# Fitting a nanobody to a response regulatory domain

The surface this nanobody covers is mostly helical: a nonpolar patch rich in methionine, bordered by acidic side chains, with a loop beside it running from proline and tyrosine into a pair of arginines. It belongs to a response regulatory domain-containing protein from Pseudomonadota.

Target sequence: MTRPVVLVIEDEPIMRMMAFDLVEDVGFEAVEASSADDAVRLLEARPDIRIVFSDIDLGVGMDGLKLARAIRDRWPPVEIVMTSGKVRPGAHDLPVRGRFFEKPYRRDEVTAALLELAA

Starting nanobody: ELQLVESGGGLVQAGGSLTVSCAASGFTISDYSMGWSRQAPGKERELVAYIKPSGKTRYEDTVKGRFTISRDNAKNTLYLQMNSLKPEDTAMYYCARPVPKYVGRAYWGQGTQVTVSG

Structure prediction before any mutation:
Amino acid sequence: MTRPVVLVIEDEPIMRMMAFDLVEDVGFEAVEASSADDAVRLLEARPDIRIVFSDIDLGVGMDGLKLARAIRDRWPPVEIVMTSGKVRPGAHDLPVRGRFFEKPYRRDEVTAALLELAA
Amino acid sequence: ELQLVESGGGLVQAGGSLTVSCAASGFTISDYSMGWSRQAPGKERELVAYIKPSGKTRYEDTVKGRFTISRDNAKNTLYLQMNSLKPEDTAMYYCARPVPKYVGRAYWGQGTQVTVSG
């Protein structure tokens, strides 16, 4: 079985490390980005990315919801998981098939979602 | 009761070496993922190094080959050995223990200052 590749997008270093670790512990390959611009560069360079696991709250620049819409437009097969520490997005704010978890999130719940999306 | 106390920071000349320590109490460090992060004045906090219970390590690219994370289970202490130090390594260095069931929670120490001159 080819290992799914998950792009982790998070501007806070410890959160990024914890999310990266979660993806690896599931048995998937993790790549990481600290900004939306870096994420776009990685998506352009790595066509094997199957899942984007992104914070909505990416600090300065394009927010994670705008990034998710751009990803759905430019890379439609890529599955999207979003997180946020504060605001739950409305149903029509998420891209089609998007998943959402509020921070702090449970490792077992996100693990199950990643396994479902990679299936 | 859980405490993380960093020590060993100081002033060092460029090219020099320094080891910082994090004494842990209230838990066994080998049972948990542990990390070092740093924050320079006016900069965002960044990950430096990370060690899993298995002993697997990760390093930020800018410190790879120069820094080594390790632990001494008998002393319940986490270490960061820093070699070939550069002025841009100047920062407050923090020890962290993530909470295992959740992403977004961690325990932090108060930090130890490392200053690299020259």

At the outset, the binder's CDR2 faces the target's M17 and the acidic D21, E24, D25 and E32. CDR3 covers the target's M15 and M18 and follows its chain from P104 to R107. Numbering is sequential along each chain, with no antibody scheme applied.

Every structure and binding outcome here is a prediction, with no affinity measurement behind it. Each candidate makes one replacement in the binder and is compared with the reference, the best design so far.

## 1. K52R

The binder's K52, in CDR2, forms salt bridges with the target's D21 and D25. What happens when arginine carries the charge?

Prediction: The ranking hardly moves, and the reference stays. R52 lies against the target's D21 and pairs with D21, E24 and D25. Lysine probably supplies enough positive charge already.

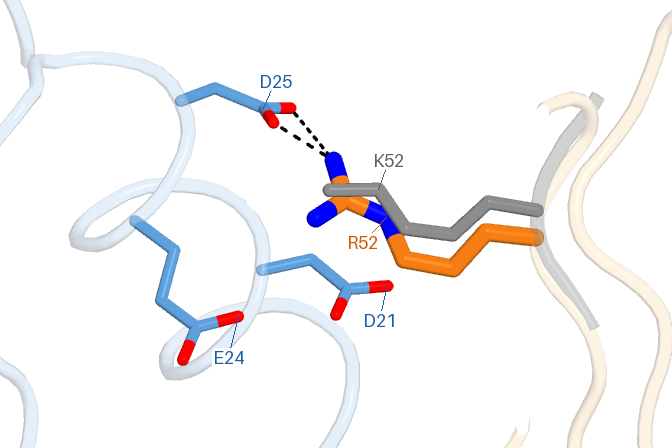
K52R beside the target's D21, E24 and D25, with the old side chain gray, the new one orange and target residues blue. Each close-up shows one of several predicted models, with close polar atoms joined by dashes; the discussion ignores those that don't recur across predictions.

## 2. Y102K

In CDR3, the binder's Y102 rests against the target's P104 and R106. How does lysine fare in place of the ring?

Prediction: This candidate ranks worse and is set aside. The model cannot place it reliably, so its contacts are unknown. Repulsion from the target's R106 is a plausible cause.

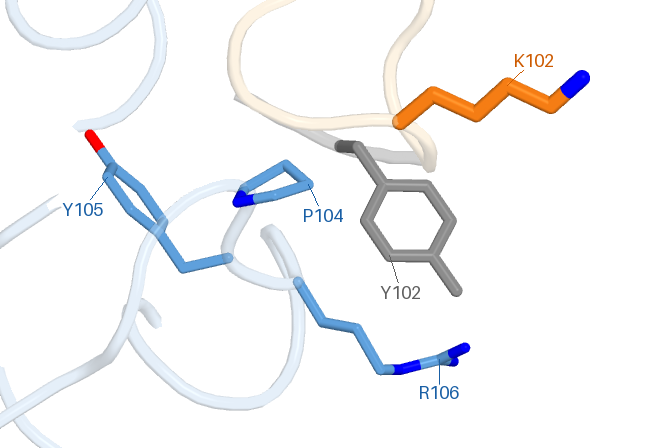
Y102K laid onto the reference pose, with the target's P104, Y105 and R106.

## 3. Y50L

The binder's Y50, in CDR2, touches the target's M17 and D21 and hydrogen bonds to the latter. What follows from a smaller, wholly nonpolar leucine?

Prediction: The candidate ranks about level, so tyrosine remains. L50 makes no lasting contact, while the binder's framework residue L47 picks up the target's I14, which may offset the loss.

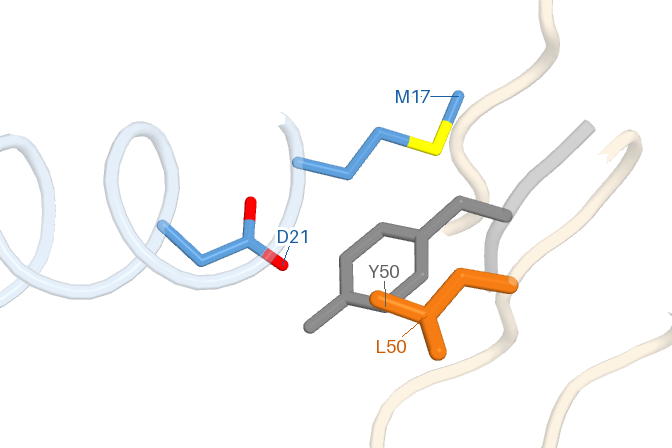
Y50L with the target's M17 and D21.

## 4. G104N

The binder's G104, in CDR3, only grazes the target's M15, M18 and P104. What does a small polar side chain do here?

Prediction: By the model, this candidate is less likely to bind, and glycine stays. No dependable pose emerges. The loop may need glycine's small size or its unusual backbone freedom.

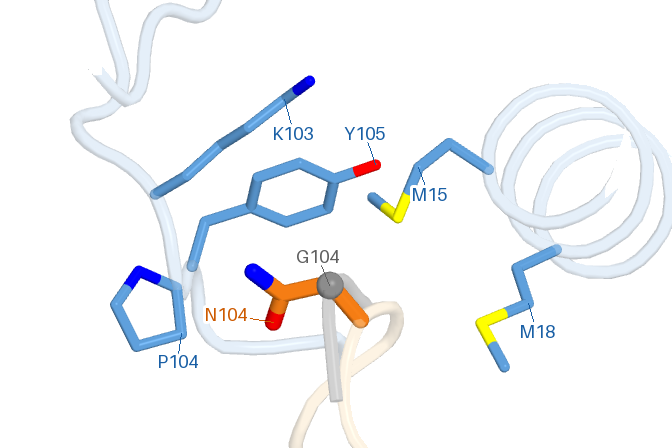
G104N among the target's M15, M18, K103, P104 and Y105.

## 5. R105K

Next along CDR3, the binder's R105 leans on the target's P104. Does it matter which basic residue sits there?

Prediction: The two perform much alike in silico, leaving the reference unchanged. K105 still meets the target's P104, probably because both side chains offer the proline a hydrocarbon stem.

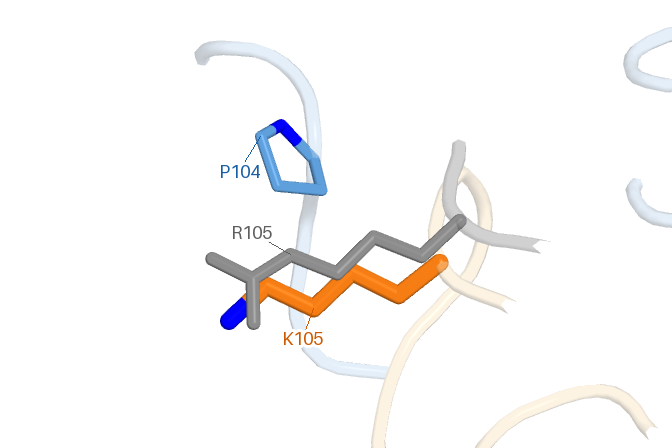
R105K next to the target's P104.

## 6. Y50D

Return to the binder's Y50, lying against the target's M17 and D21. How does the interface respond to aspartate?

Prediction: The candidate underperforms in silico and is dropped. Its placement is uncertain, but aspartate would likely bring a negative charge near the target's D21 while offering M17 little nonpolar surface.

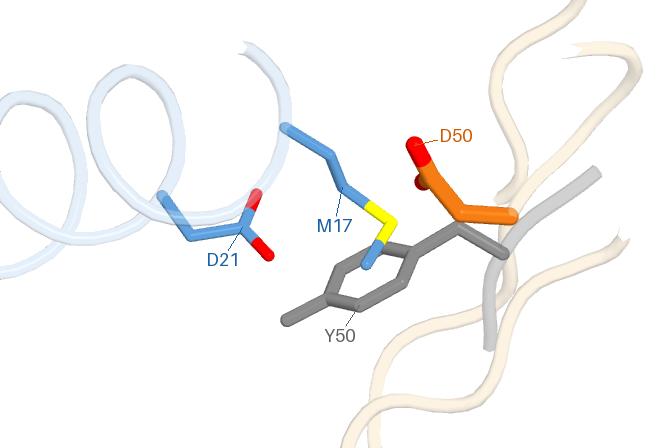
Y50D with the target's M17 and D21.

## 7. G104R

The binder's G104 makes only glancing contact with the target's M15, M18 and P104. What if it becomes a long, charged arginine?

Prediction: It ranks far worse, and the reference stands. The model settles on no trustworthy pose. As with asparagine, crowding or backbone strain is a reasonable guess, perhaps compounded by charge near the target's methionines.

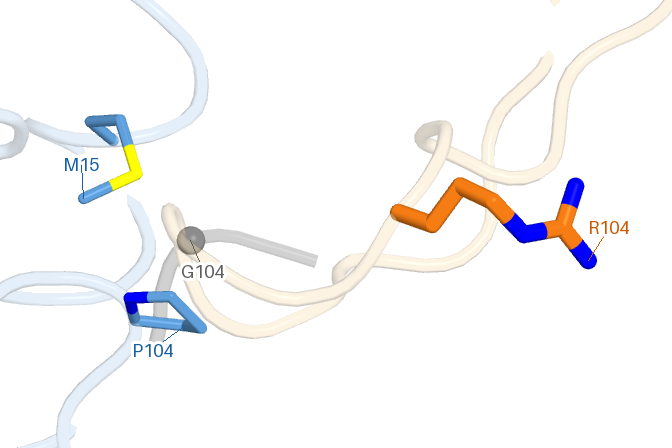
G104R laid onto the reference pose, with the target's M15 and P104.

## 8. Y102E

Consider again the binder's Y102, against the target's P104 and R106. Where does a negatively charged glutamate rank?

Prediction: About even with the reference, which keeps its tyrosine. E102 merely brushes the target's M18 and Y105, so the ring appears dispensable. The contrast with lysine suggests that charge matters near the target's arginines, although no salt bridge appears.

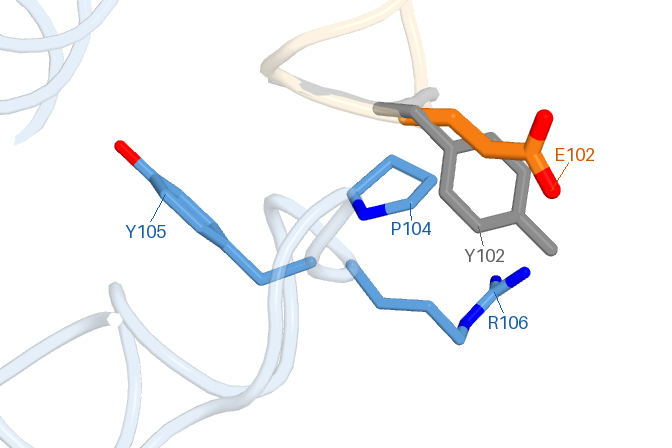
Y102E with the target's P104, Y105 and R106.

## 9. R105I

The binder's R105 contacts the target's P104 and forms no salt bridge across the interface. What changes with a branched, uncharged isoleucine?

Prediction: The modelled interface improves, and this candidate becomes the reference. I105 keeps the contact with the target's P104, and the binder's L47 gains the target's I14. A compact nonpolar group probably suits the proline ring better than arginine or lysine does.

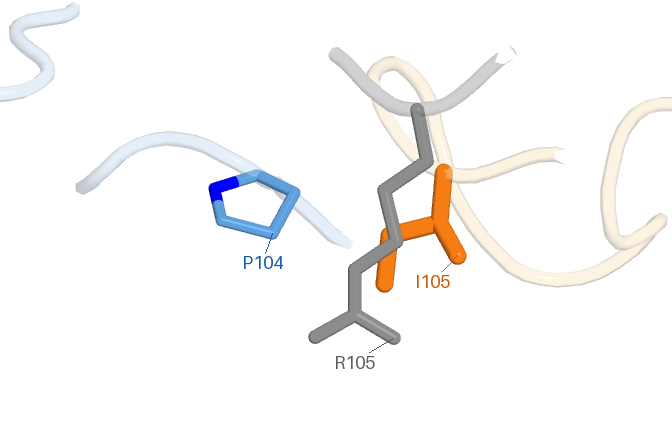
R105I next to the target's P104.

## 10. Y50W

In this reference, the binder's Y50 touches the target's M17 and D21 without a hydrogen bond. How does the larger ring system of tryptophan compare?

Prediction: Tryptophan ranks better and is carried forward with R105I. W50 lies on the target's M17 and hydrogen bonds to D21, while the binder's K52 gains a salt bridge to the target's E24. The indole seems to serve both neighbors, combining a broad nonpolar face with a hydrogen bond donor, as neither leucine nor aspartate can.

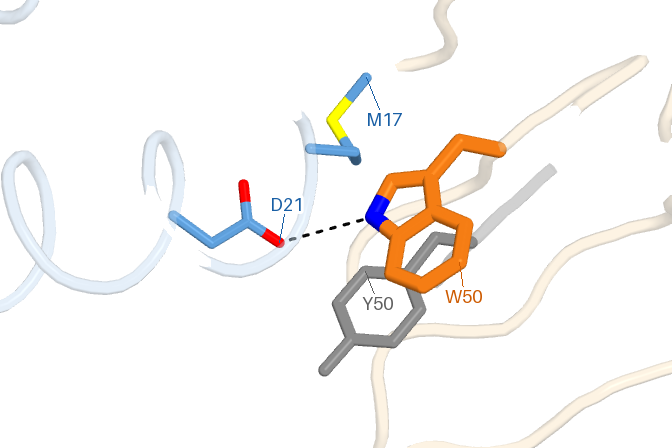
Y50W with the target's M17 and D21.

## 11. A106V

The binder's A106, in CDR3, scarcely reaches the target's M18. What comes of valine's extra bulk?

Prediction: The candidate is more likely to bind, by the model, so A106V joins the reference. V106 now sits against the target's M18, plausibly filling nonpolar space that alanine leaves open.

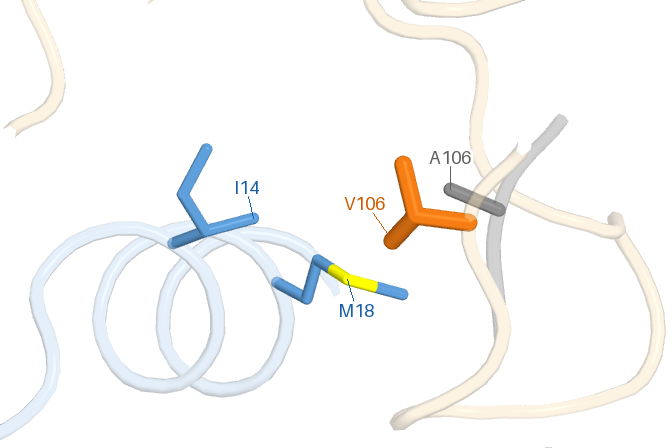
A106V with the target's I14 and M18.

## 12. G104I

The binder's G104 still just skims the target's M15, M18 and P104. How does a nonpolar isoleucine do among these neighbors?

Prediction: The modelled interface deteriorates sharply, and glycine is retained. I104 presses on the target's M15, K103, P104 and Y105. Meanwhile, the binder's V103 trades the target's M15 for L22, and the binder's K52 stops packing against the target's D21. Since polar, charged and nonpolar replacements all lose here, a side chain probably disturbs how the loop sits.

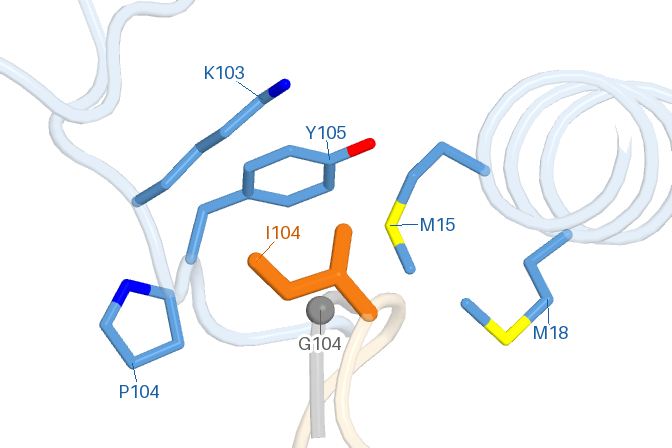
G104I among the target's M15, M18, K103, P104 and Y105.

## 13. V103I

The binder's V103, in CDR3, nestles against the target's M15, M18 and Y105, with a backbone-to-backbone hydrogen bond to that tyrosine. What does isoleucine's additional carbon do?

Prediction: The ranking is essentially unchanged, and valine stays. I103 keeps the hydrogen bond and touches the target's M18, L22 and Y105, while the binder's Y102 loses the target's P104. Isoleucine branches at the beta carbon as valine does, which may explain the tolerance.

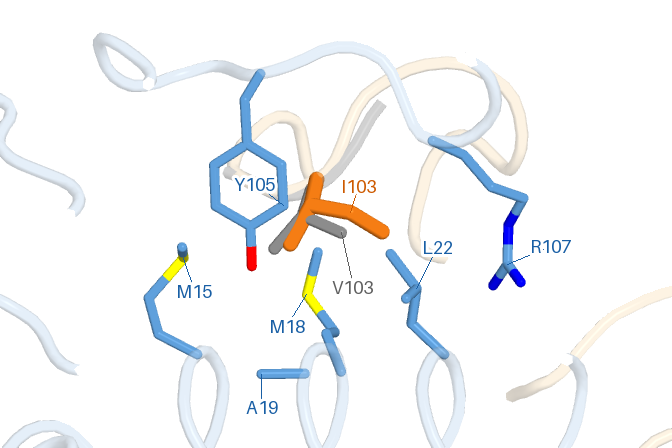
V103I among the target's M15, M18, A19, L22, Y105 and R107.

## 14. V99S

The binder's V99, also in CDR3, has no persistent contact with the target. Does a small polar serine make any difference?

Prediction: This candidate outperforms the reference in silico and takes its place. S99 only faintly touches the target's M18 and R107, so the contacts do not explain the gain. An effect on loop shape or solvation is possible.

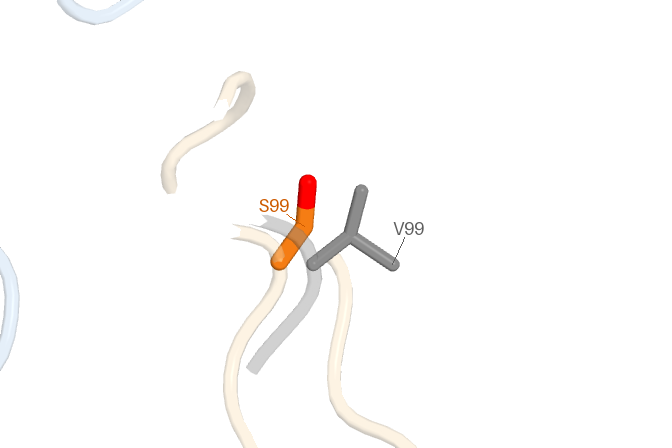
V99S, with no target residue close enough to be drawn.

## 15. V103L

The binder's V103 sits against the target's M15, M18 and Y105. What about leucine, which matches isoleucine in size but branches farther out?

Prediction: Leucine ranks far worse and is not kept. L103 retains the backbone hydrogen bond and reaches the target's M18, A19, L22, Y105 and R107, but no longer M15. The binder's Y102 also loses the target's Y105. Shape near the backbone appears to matter more than reach.

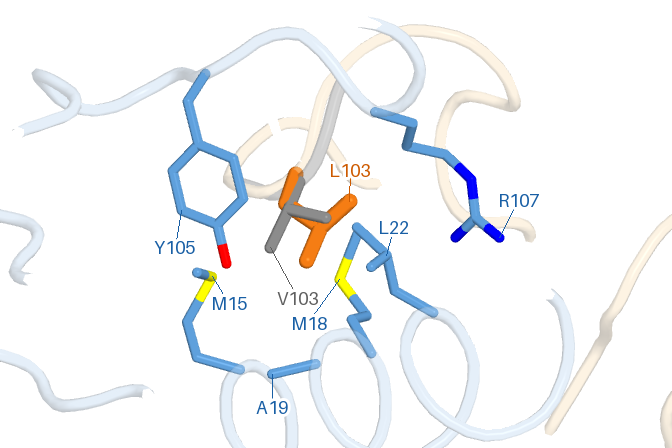
V103L among the target's M15, M18, A19, L22, Y105 and R107.

## 16. R58K

In CDR2, the binder's R58 lies along the target's M17 and F20 and forms a salt bridge with E32. How does lysine compare?

Prediction: By the model, binding is about as likely as before, and arginine remains. K58 gives up the target's F20 but keeps M17 and the bridge to E32, which may be the more important interactions.

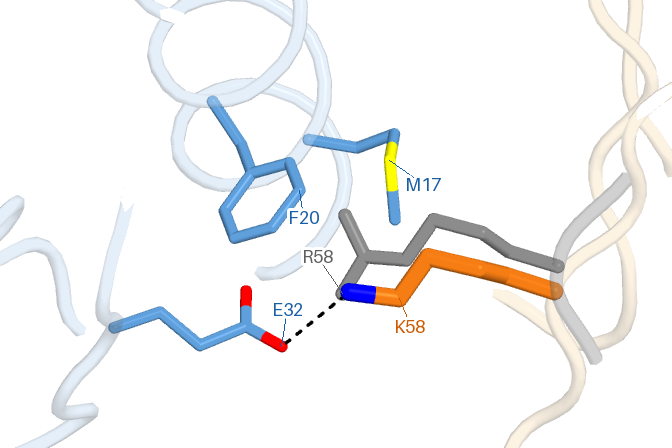
R58K with the target's M17, F20 and E32.

## 17. V103Q

The binder's V103 presents a nonpolar side chain to the target's M15, M18 and Y105. What happens with glutamine and its polar amide?

Prediction: The candidate underperforms by a wide margin in silico, so the reference holds. Q103 keeps the target's M18 and Y105, including the backbone bond, and adds a hydrogen bond to R107, but loses M15. The target's I14 passes from the binder's L47 to W50, and the binder's Y102 loses the target's Y105. As with leucine, giving up beta branching may unsettle the loop.

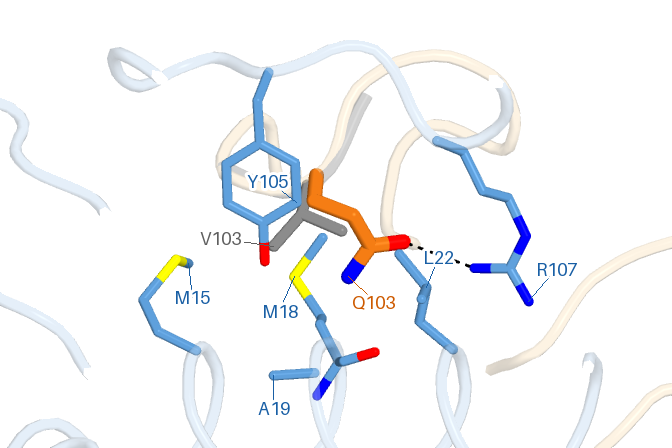
V103Q among the target's M15, M18, A19, L22, Y105 and R107.

## What this target wants from a binder

The best design overall carries Y50W+V99S+R105I+A106V. It ranks far better than the start, and its interface is predicted with confidence.

Final sequence: ELQLVESGGGLVQAGGSLTVSCAASGFTISDYSMGWSRQAPGKERELVAWIKPSGKTRYEDTVKGRFTISRDNAKNTLYLQMNSLKPEDTAMYYCARPSPKYVGIVYWGQGTQVTVSG

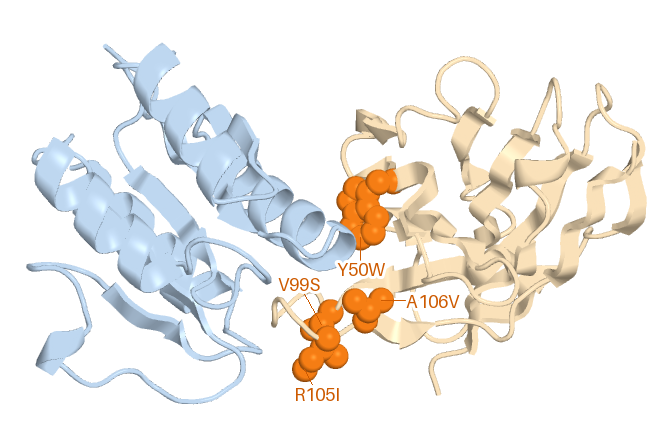
The whole final complex, with the target pale blue, the binder pale orange and side chains that differ from the start as orange spheres.

The predictions favor nonpolar cover for the target's I14, M15, M17, M18 and P104. The binder provides it through framework residues L47 and W108 and through P98, V103, I105 and V106 in CDR3, whose K101 and V103 also bond backbone to backbone with the target's R107 and Y105, respectively. Tryptophan is preferred at binder position 50, where it serves the target's M17 and D21 together.

Along the acidic border, the favored design hydrogen bonds to the target's D21 through S33 in CDR1 and has basic residues at binder positions 52 and 58, where lysine and arginine rank alike. Within CDR3, the predictions favor beta-branched valine or isoleucine at 103, glycine at 104 and, for unclear reasons, serine at 99.

They argue against aspartate at binder position 50, lysine at 102, leucine or glutamine at 103, and every side chain tried at 104, even where the replacement touches more of the target.